The starting design is a nanobody modelled against a SpoVG family protein from Clostridia. Its three binding loops, CDR1 to CDR3, lie across a helix, nearby strands and a loop of the target.

Target sequence: MRVTKVDVTIPSSGYYLGYVSLVLDNAYTLNGVRITRRADGGLQVLYPHLAEREGKRRQIFAFKPMNPIAHKRIEQAVLSAYKEELRKAGSTSGF

Starting design: QVQLQESGGGLVQAGGSLRLSCAASGSIGTILIVDWDRQAPGKQRELVATILVNGATNYADSVKGRFTISRDNAKNTVYLQMNSLKPEDTAVYYCNAEFFDSSGNWVRYWGQGTQVTVSS

Computed backbone of the complex, before any changes:
């Protein structure tokens, strides 16, 4: 399973630091991925959840990696794309 | 190397205000993310506020409406304006900055911290 495209949106405000869409194997689009801060200060990738039915205690992922290798591959691709989008925003001083 | 230096901490009465500064120096690329964190004695460090290179901001719920993060790119300085201070805001406040260094590596630097004490 390969991440073949990452589209990043940096919001102007709000709880999340970024919104991300992925394309997997040039065949599947994954929406609803988000970026937040961990308590220890690192960046965290949050996978999309189905709507809550019983409040905060039950969250079912619409999508999540099943193993550490898949998790690391998606996390690295997403965070790399996010950091690059920030760099582009920092370079807006002209062509 | 990069250095971050916090300043502006001190002792203040509850309801008062302080402005913290985080000045960056050294071989700095464009700073992409700046956080303010705090740590009270016996507690874990917690995120207080974030500012992104595009000006986007994020705040912990405990400080929303009272604290404002901002930056002055000309001075390579990020500020935390703290209003309506409460005794529970007492902590050491740290800034940290993230960016790509000259080798293209993603790096994160921390300041030494500045003490904020809010008396009731």
């Amino acid at each position: 399973m390969r991440v073949t495209k990452v589209d990043v949106t940096i919001p102007s405000s709000g709880y999340y630091l970024g919104y991300v869409s992925l394309v997997l194997d040039n065949a599947y689009t994954l929406n609803g991925v988000r970026i937040t801060r961990r308590a220890d200060g690192g960046l965290q990738v949050l996978y999309p959840h189905l709507a809550e039915r019983e409040g905060k205690r039950r969250q079912i992922f619409a999508f999540k990696p099943m193993n550490p290798i898949a998790h690391k591959r998606i996390e690295q691709a997403v965070l790399s794309a996010y950091k690059e989008e920030l760099r582009k925003a920092g370079s807006t001083s002209g062509f | 190397q990069v250095q971050l230096q916090e300043s502006g901490g001190g002792l203040v009465q509850a309801g008062g205000s302080l402005r913290l500064s985080c000045a960056a120096s050294g071989s700095i690329g464009t700073i992409l993310i700046v956080d303010w964190d705090r740590q009270a004695p016996g507690k874990q460090r917690e995120l207080v506020a974030t500012i992104l290179v595009n000006g986007a901001t994020n705040y912990a719920d405990s400080v929303k409406g009272r604290f404002t993060i901002s930056r002055d790119n000309a001075k390579n300085t990020v500020y935390l304006q703290m209003n309506s201070l409460k005794p529970e805001d007492t902590a050491v406040y740290y800034c940290n900055a993230e960016f790509f260094d000259s080798s293209g590596n993603w790096v994160r630097y921390w300041g030494q911290g500045t003490q904020v004490t809010v008396s009731s």

Residues are numbered sequentially along each chain, not by an antibody scheme. The binder's T30, L32, I33, L52, V53, F100 and W106 rest on the target helix between K83 and G90. Binder A56 and N58 meet the target loop from S12 to Y15, while binder D35 and E98 form salt bridges with target R37.

Every verdict on binding comes from assessing predicted structures, so structures and outcomes alike are computed, not measured. All mutations are in the binder, and each mutant is made from and compared with the baseline, the best design so far.

Problem: D35 and E98 pair with target R37, L52 touches target L86, and F100 lies against target K83 and R87. What do D35V, L52G, E98L and F100V do together?

Solution: The mutant ranks far lower and has no reliable placement on the target. Removing both acidic partners of R37 while shrinking two hydrophobic contacts is a plausible cause, though the four effects cannot be separated.

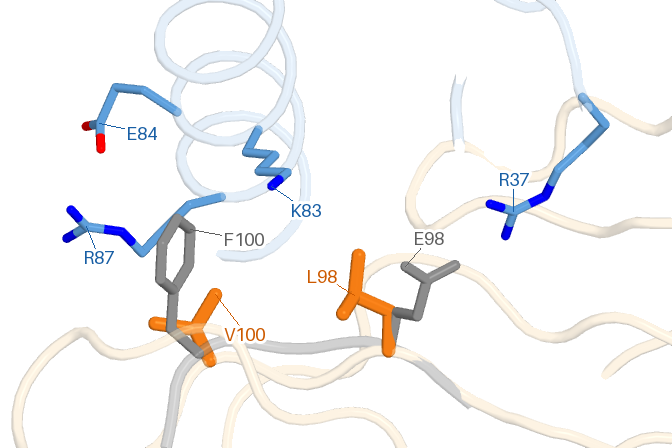
F100V and E98L, overlaid on the baseline pose near target R37, K83 and R87, with old side chains gray, new ones orange and target residues blue. These views use one predicted model apiece and draw its polar contacts as dashes; the text counts only contacts that most of the models share.

Problem: E98, in CDR3, is one of two acids holding target R37. How does E98G fare?

Solution: It is predicted to be damaging. G98 makes no lasting contact, and although the binder's D37 gains a salt bridge to target R37, this apparently does not compensate.

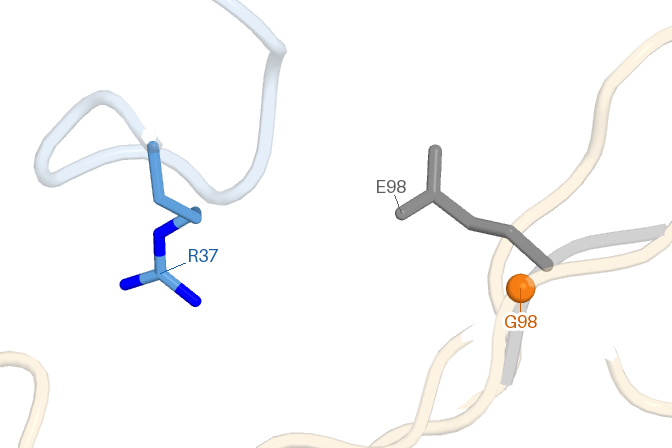
E98G beside target R37.

Problem: N54, in CDR2, only grazes target I10, P11 and A89. What follows from N54Y?

Solution: This mutant ranks lower. Y54 lies against target I10, L86 and A89 and hydrogen-bonds to the backbone of target E85. These added contacts do not explain the decline, a reminder that touching more need not help.

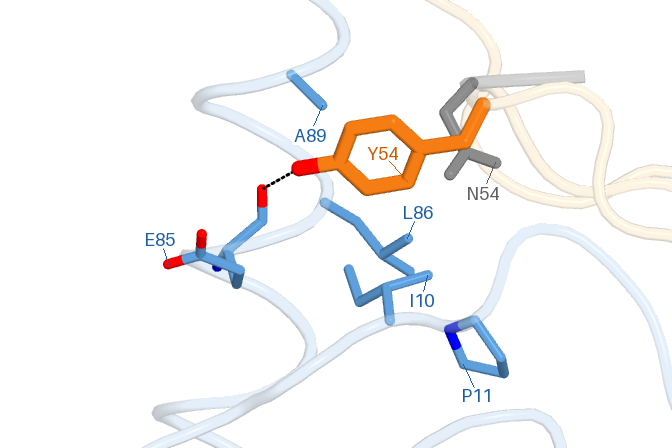
N54Y among target I10, P11, E85, L86 and A89.

Problem: N58 touches target Y15 and hydrogen-bonds to the backbone of G14 and Y15, while F100 meets target K83 and R87. What about N58F with F100E?

Solution: The pair is predicted to be severely damaging, leaving the pose uncertain. Glutamate might seem to suit lysine and arginine, but their long hydrocarbon stems may prefer a ring. The bulk of F58 could equally be responsible.

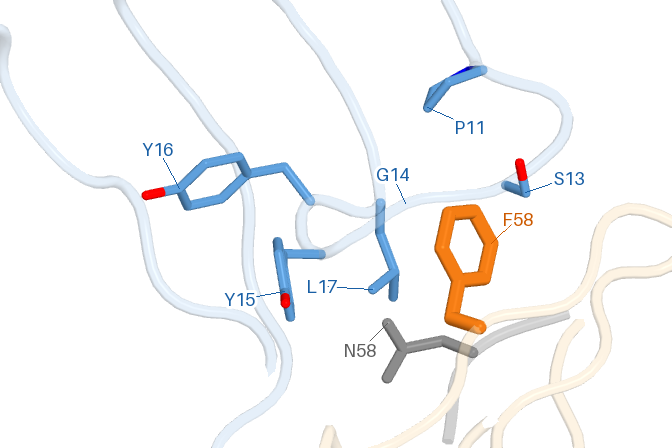
N58F beside target G14, Y15 and Y16.

Problem: T30, in CDR1, rests on target G90. Does T30S matter?

Solution: It is predicted to be tolerated, with about the same rank, and the baseline stays. S30 keeps the contact and hydrogen-bonds to the G90 backbone. Binder T50 also gains target L17, and binder R108 bonds to the backbone of target D40, without net benefit. The threonine's methyl group seems dispensable.

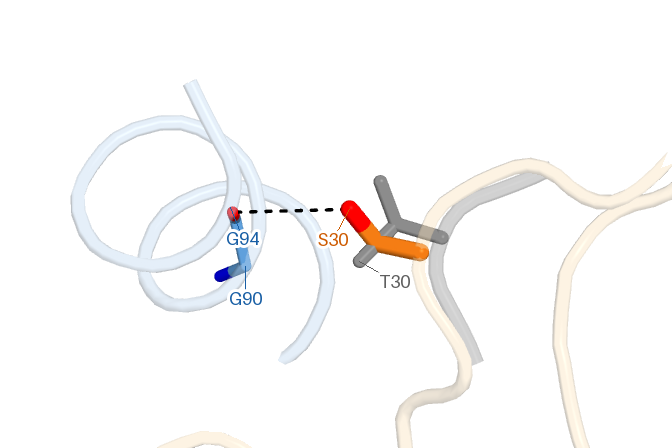
T30S near target G90 and G94.

Problem: F100 and W106 both lean on target K83, and F100 also on R87. What happens with F100A and W106L?

Solution: The rank falls steeply, and no dependable pose emerges. The two CDR3 aromatics probably supply a broad surface against the helix that smaller side chains cannot match, though neither is tested alone.

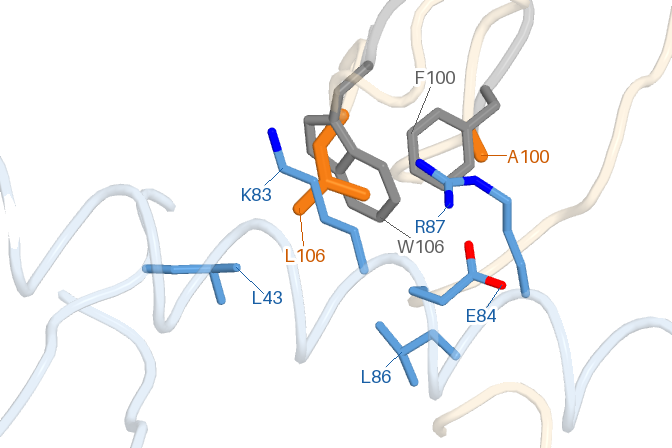
W106L and F100A near target L43, K83, L86 and R87.

Problem: I33 contacts target L43 and L86, T50 brushes target L17 and R37, E98 pairs with R37, and W106 meets target K83. How do I33Y, T50G, E98Q and W106D combine?

Solution: They are predicted to be highly damaging, and the binder cannot be placed with confidence. Crowding at 33 or swapping a ring for a charge at 106 could each disrupt packing, but no single cause is established.

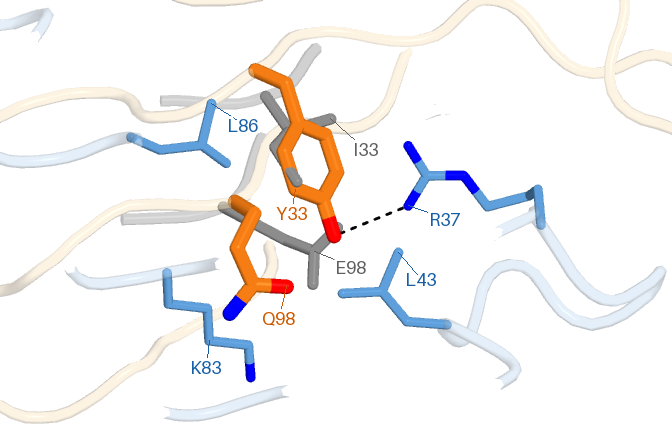
I33Y and E98Q near target R37, L43, K83 and L86.

Problem: V53 sits on target L86, A89 and G90, N58 on target Y15, F100 on target K83 and R87, and R108 on target G41. Where do V53I, N58D, F100L and R108L lead?

Solution: The mutant ranks much lower, with an unresolved pose. Even the conservative-looking V53I and F100L reshape contacts with the helix, although either of the other mutations could be at fault.

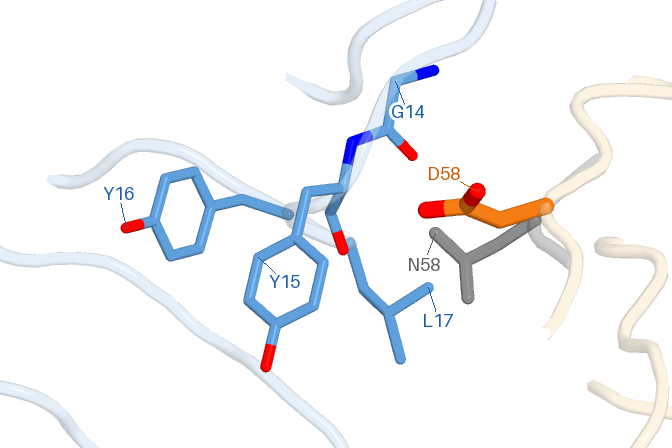
N58D, overlaid on the baseline pose beside target G14, Y15 and Y16.

Problem: R108 touches target G41 and bonds to its backbone, but also brings positive charge close to target R37. What is the effect of R108S?

Solution: The rank is essentially unchanged, so the baseline stands. S108 has no persistent contact, while binder I33 gains one with R37. Relief from repulsion may offset the lost hydrogen bond.

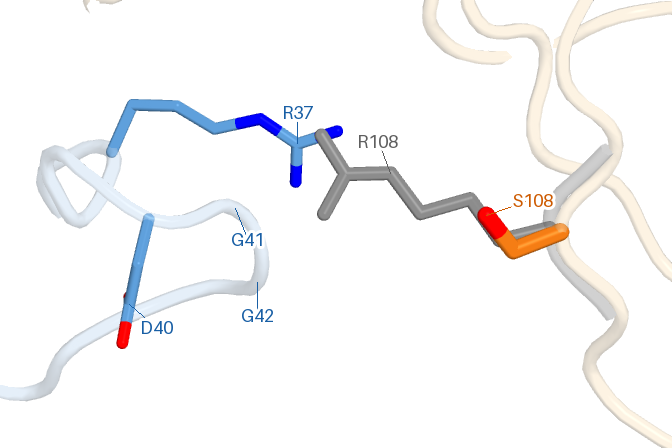
R108S near target R37, D40 and G41.

Problem: N54 lies lightly against target I10, P11 and A89. What does N54D do?

Solution: This single mutation is predicted to be very damaging, and no trustworthy pose remains. Aspartate has asparagine's shape, but is charged and lacks its side-chain hydrogen-bond donor, which likely suits these nonpolar neighbours poorly. With tyrosine also ranking lower, the site seems to prefer something compact and neutral.

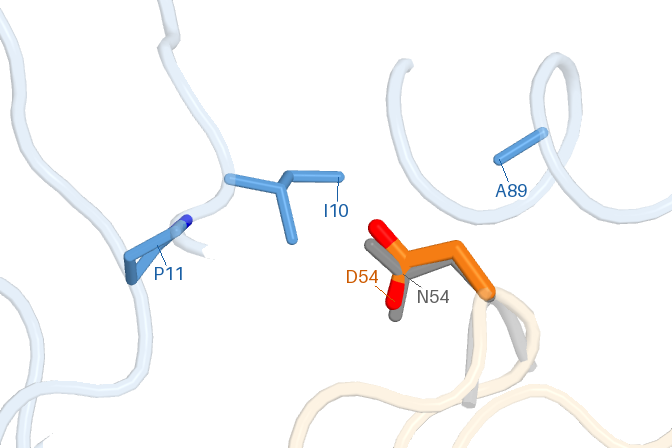
N54D near target I10, P11 and A89.

Problem: A56, in CDR2, touches target S12. How is A56N received?

Solution: It is predicted to be tolerated, ranking about level, and is not kept. N56 contacts target S12 and S13 and bonds to the backbone of P11, while binder I33 reaches target R37. A hydrogen bond on a loop may merely replace one with water.

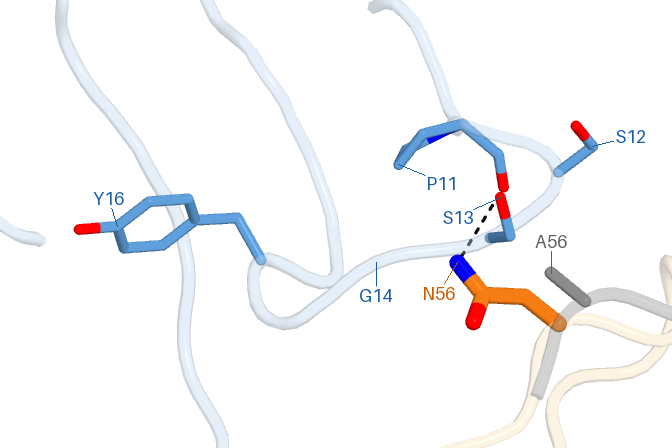
A56N beside target P11, S12 and S13.

Problem: A56 rests on target S12, and E98 forms its salt bridge with target R37. What comes of A56G with E98N?

Solution: The pair is predicted to be advantageous and becomes the baseline. G56 only skims the target loop, and N98 hydrogen-bonds to R37. Binder N54 now bonds to the backbone of target I10, T50 meets target L17 and W106 meets target L43, while L52 leaves target L86. Glycine may let CDR2 settle differently, but neither mutation can take the credit alone.

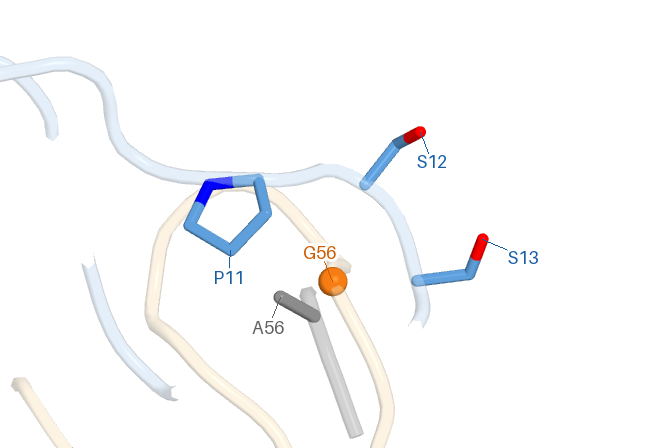
A56G beside target P11, S12 and S13.

Problem: N98 now offers target R37 a neutral hydrogen bond. How does N98D compare?

Solution: It ranks higher and is carried forward. D98 restores a salt bridge with R37. Binder W106 adds target L86, W110 adds target D40, and R108 comes against R37 while losing its bond to target G41. Since the side chain's shape hardly changes, charge pairing is the likely benefit.

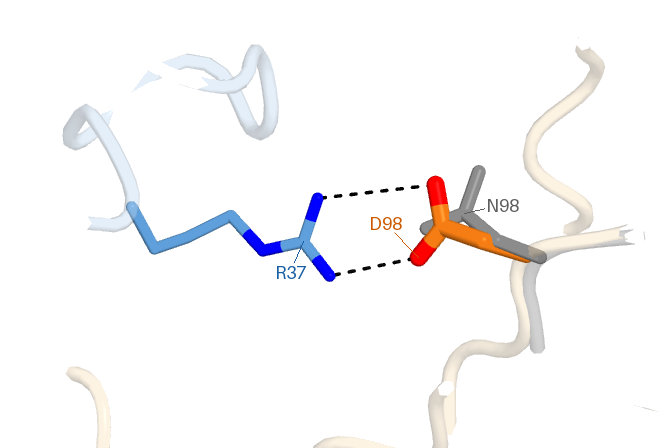
N98D beside target R37.

Problem: T30 touches target G90, D35 pairs with target R37, V53 sits on target L86, A89 and G90, and W106 spans target L43, K83 and L86. What results from T30H, D35Q, V53Q and W106Y?

Solution: The mutant drops far below the baseline and yields no convincing pose. It neutralizes a partner of R37 and puts a longer, polar residue against the helix. Both are plausible costs, but neither is isolated.

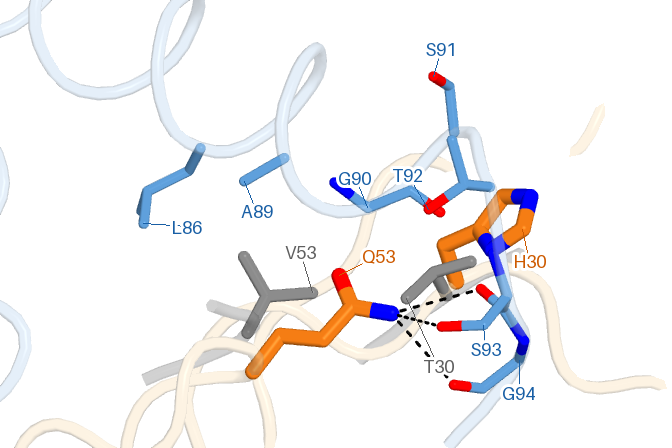
V53Q and T30H near target L86, A89, G90 and S93.

Problem: T30 touches target G90, I31 has no regular partner, L32 lies on target L86 and R87, and N58 bonds to the backbone of target G14 and Y15. How do T30V, I31M, L32Y and N58V fare?

Solution: Together they are predicted to be advantageous, and all four enter the baseline. V30 and the binder's framework N73 contact target F95, M31 still lacks a partner, and Y32 keeps L86 and R87. V58 lies against Y15 without the backbone bonds. Better nonpolar packing may explain the gain, though its source among the four is unknown.

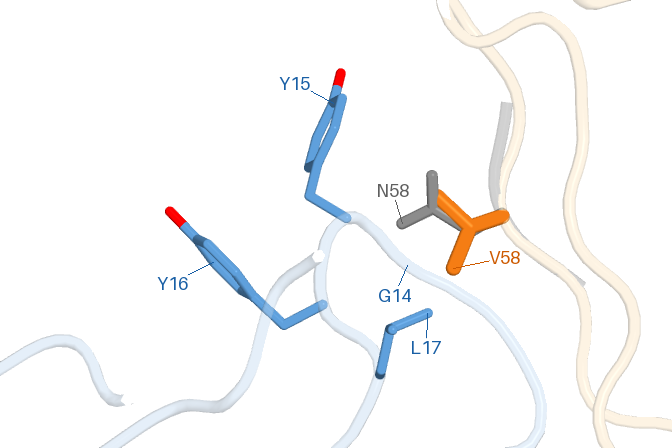
N58V beside target G14, Y15 and Y16.

Problem: V58 rests against the ring of target Y15. What does V58Y change?

Solution: The mutant ranks lower. Y58 still touches Y15, but the binder's D61 loses its hydrogen bond to that residue, T50 loses target L17 and W110 loses target G41. The larger side chain probably nudges the binder away from these contacts.

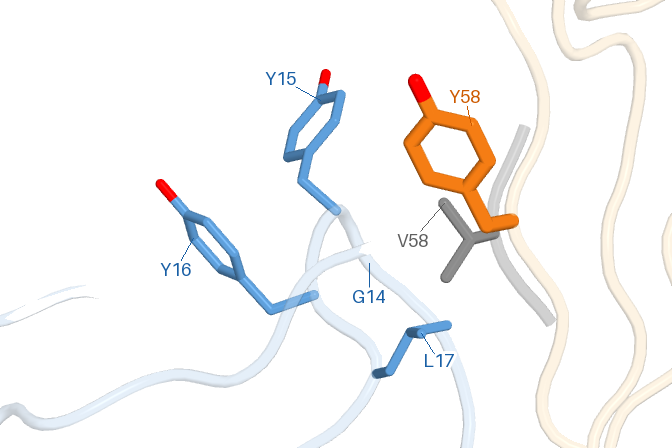
V58Y beside target G14, Y15 and L17.

Problem: Y32 covers target L86 and R87, V58 touches target Y15, and D35 and D98 pair with target R37. What follows from Y32V, D35Y, V58T and D98Y?

Solution: The set is predicted to be strongly damaging, and the pose shifts. V32 keeps only L86, T58 stays on Y15, Y35 lies against R37, and Y98 bonds to the backbone of target G41. Binder V53, D61 and N73 lose target G90, Y15 and F95, respectively. Losing both salt bridges is a likely contributor.

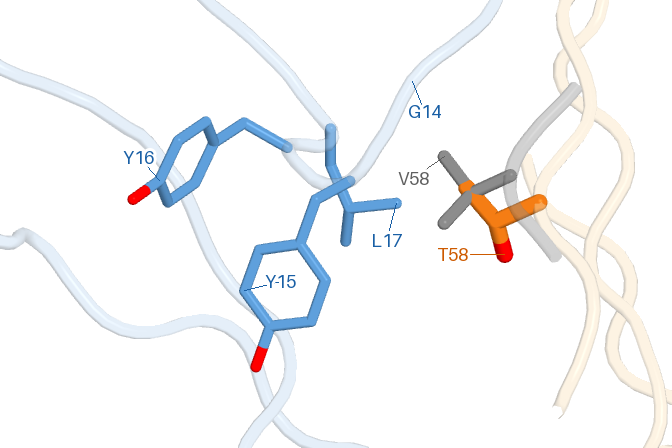
V58T beside target G14, Y15 and Y16.

Problem: V53 nestles against target L86, A89 and G90. What is the effect of V53H?

Solution: It ranks far lower. H53 retains only G90. Binder I33 gains target L43, but L52 and N54 lose their packing and backbone bond with target P11, and W106 loses L86. The larger, more polar ring probably cannot sit as close to the helix as valine.

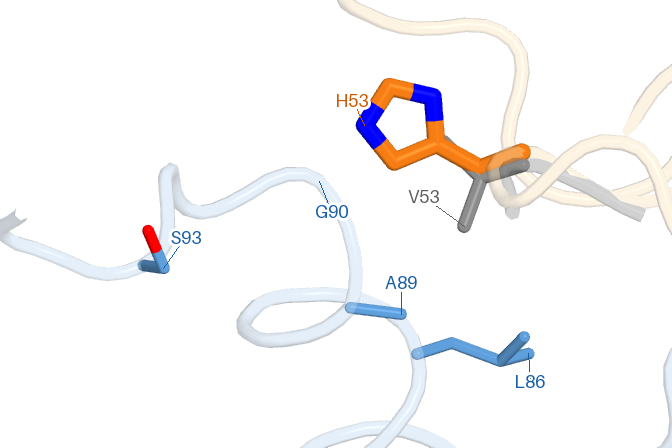
V53H near target L86, A89, G90 and S93.

The best design overall carries T30V, I31M, L32Y, A56G, N58V and E98D. It ranks far higher than the start, and its interface is predicted with confidence.

Final design: QVQLQESGGGLVQAGGSLRLSCAASGSIGVMYIVDWDRQAPGKQRELVATILVNGGTVYADSVKGRFTISRDNAKNTVYLQMNSLKPEDTAVYYCNADFFDSSGNWVRYWGQGTQVTVSS

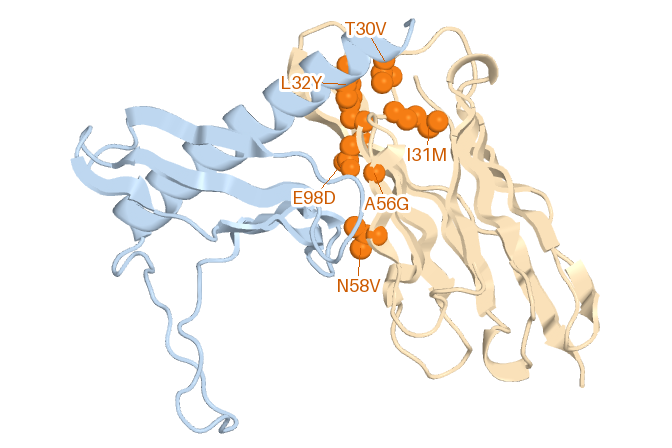
The final complex, with the target pale blue, the binder pale orange and side chains that differ from the start as orange spheres.

The predictions favor acidic partners for target R37, supplied by binder D35 and D98. At 98, aspartate outranks asparagine and glycine falls below glutamate. Every mutant that replaces D35 ranks far lower, though always with other mutations present.

Along the target helix, they favor a small hydrophobic V53 against L86, A89 and G90. The best design also sets I33 on L86, and the aromatics Y32, F100 and W106 across K83, L86 and R87, although the evidence for these rings comes from combined mutations.

At the target loop, the favored arrangement is a neutral N54 bonding to the backbone of I10 and P11, glycine at 56, and a compact V58 against Y15, which the binder's D61 also hydrogen-bonds. Binder positions 30, 56 and 108 appear more forgiving. The predictions advise against aspartate or tyrosine at 54, histidine at 53, tyrosine at 58, and leaving target R37 without its acidic partners.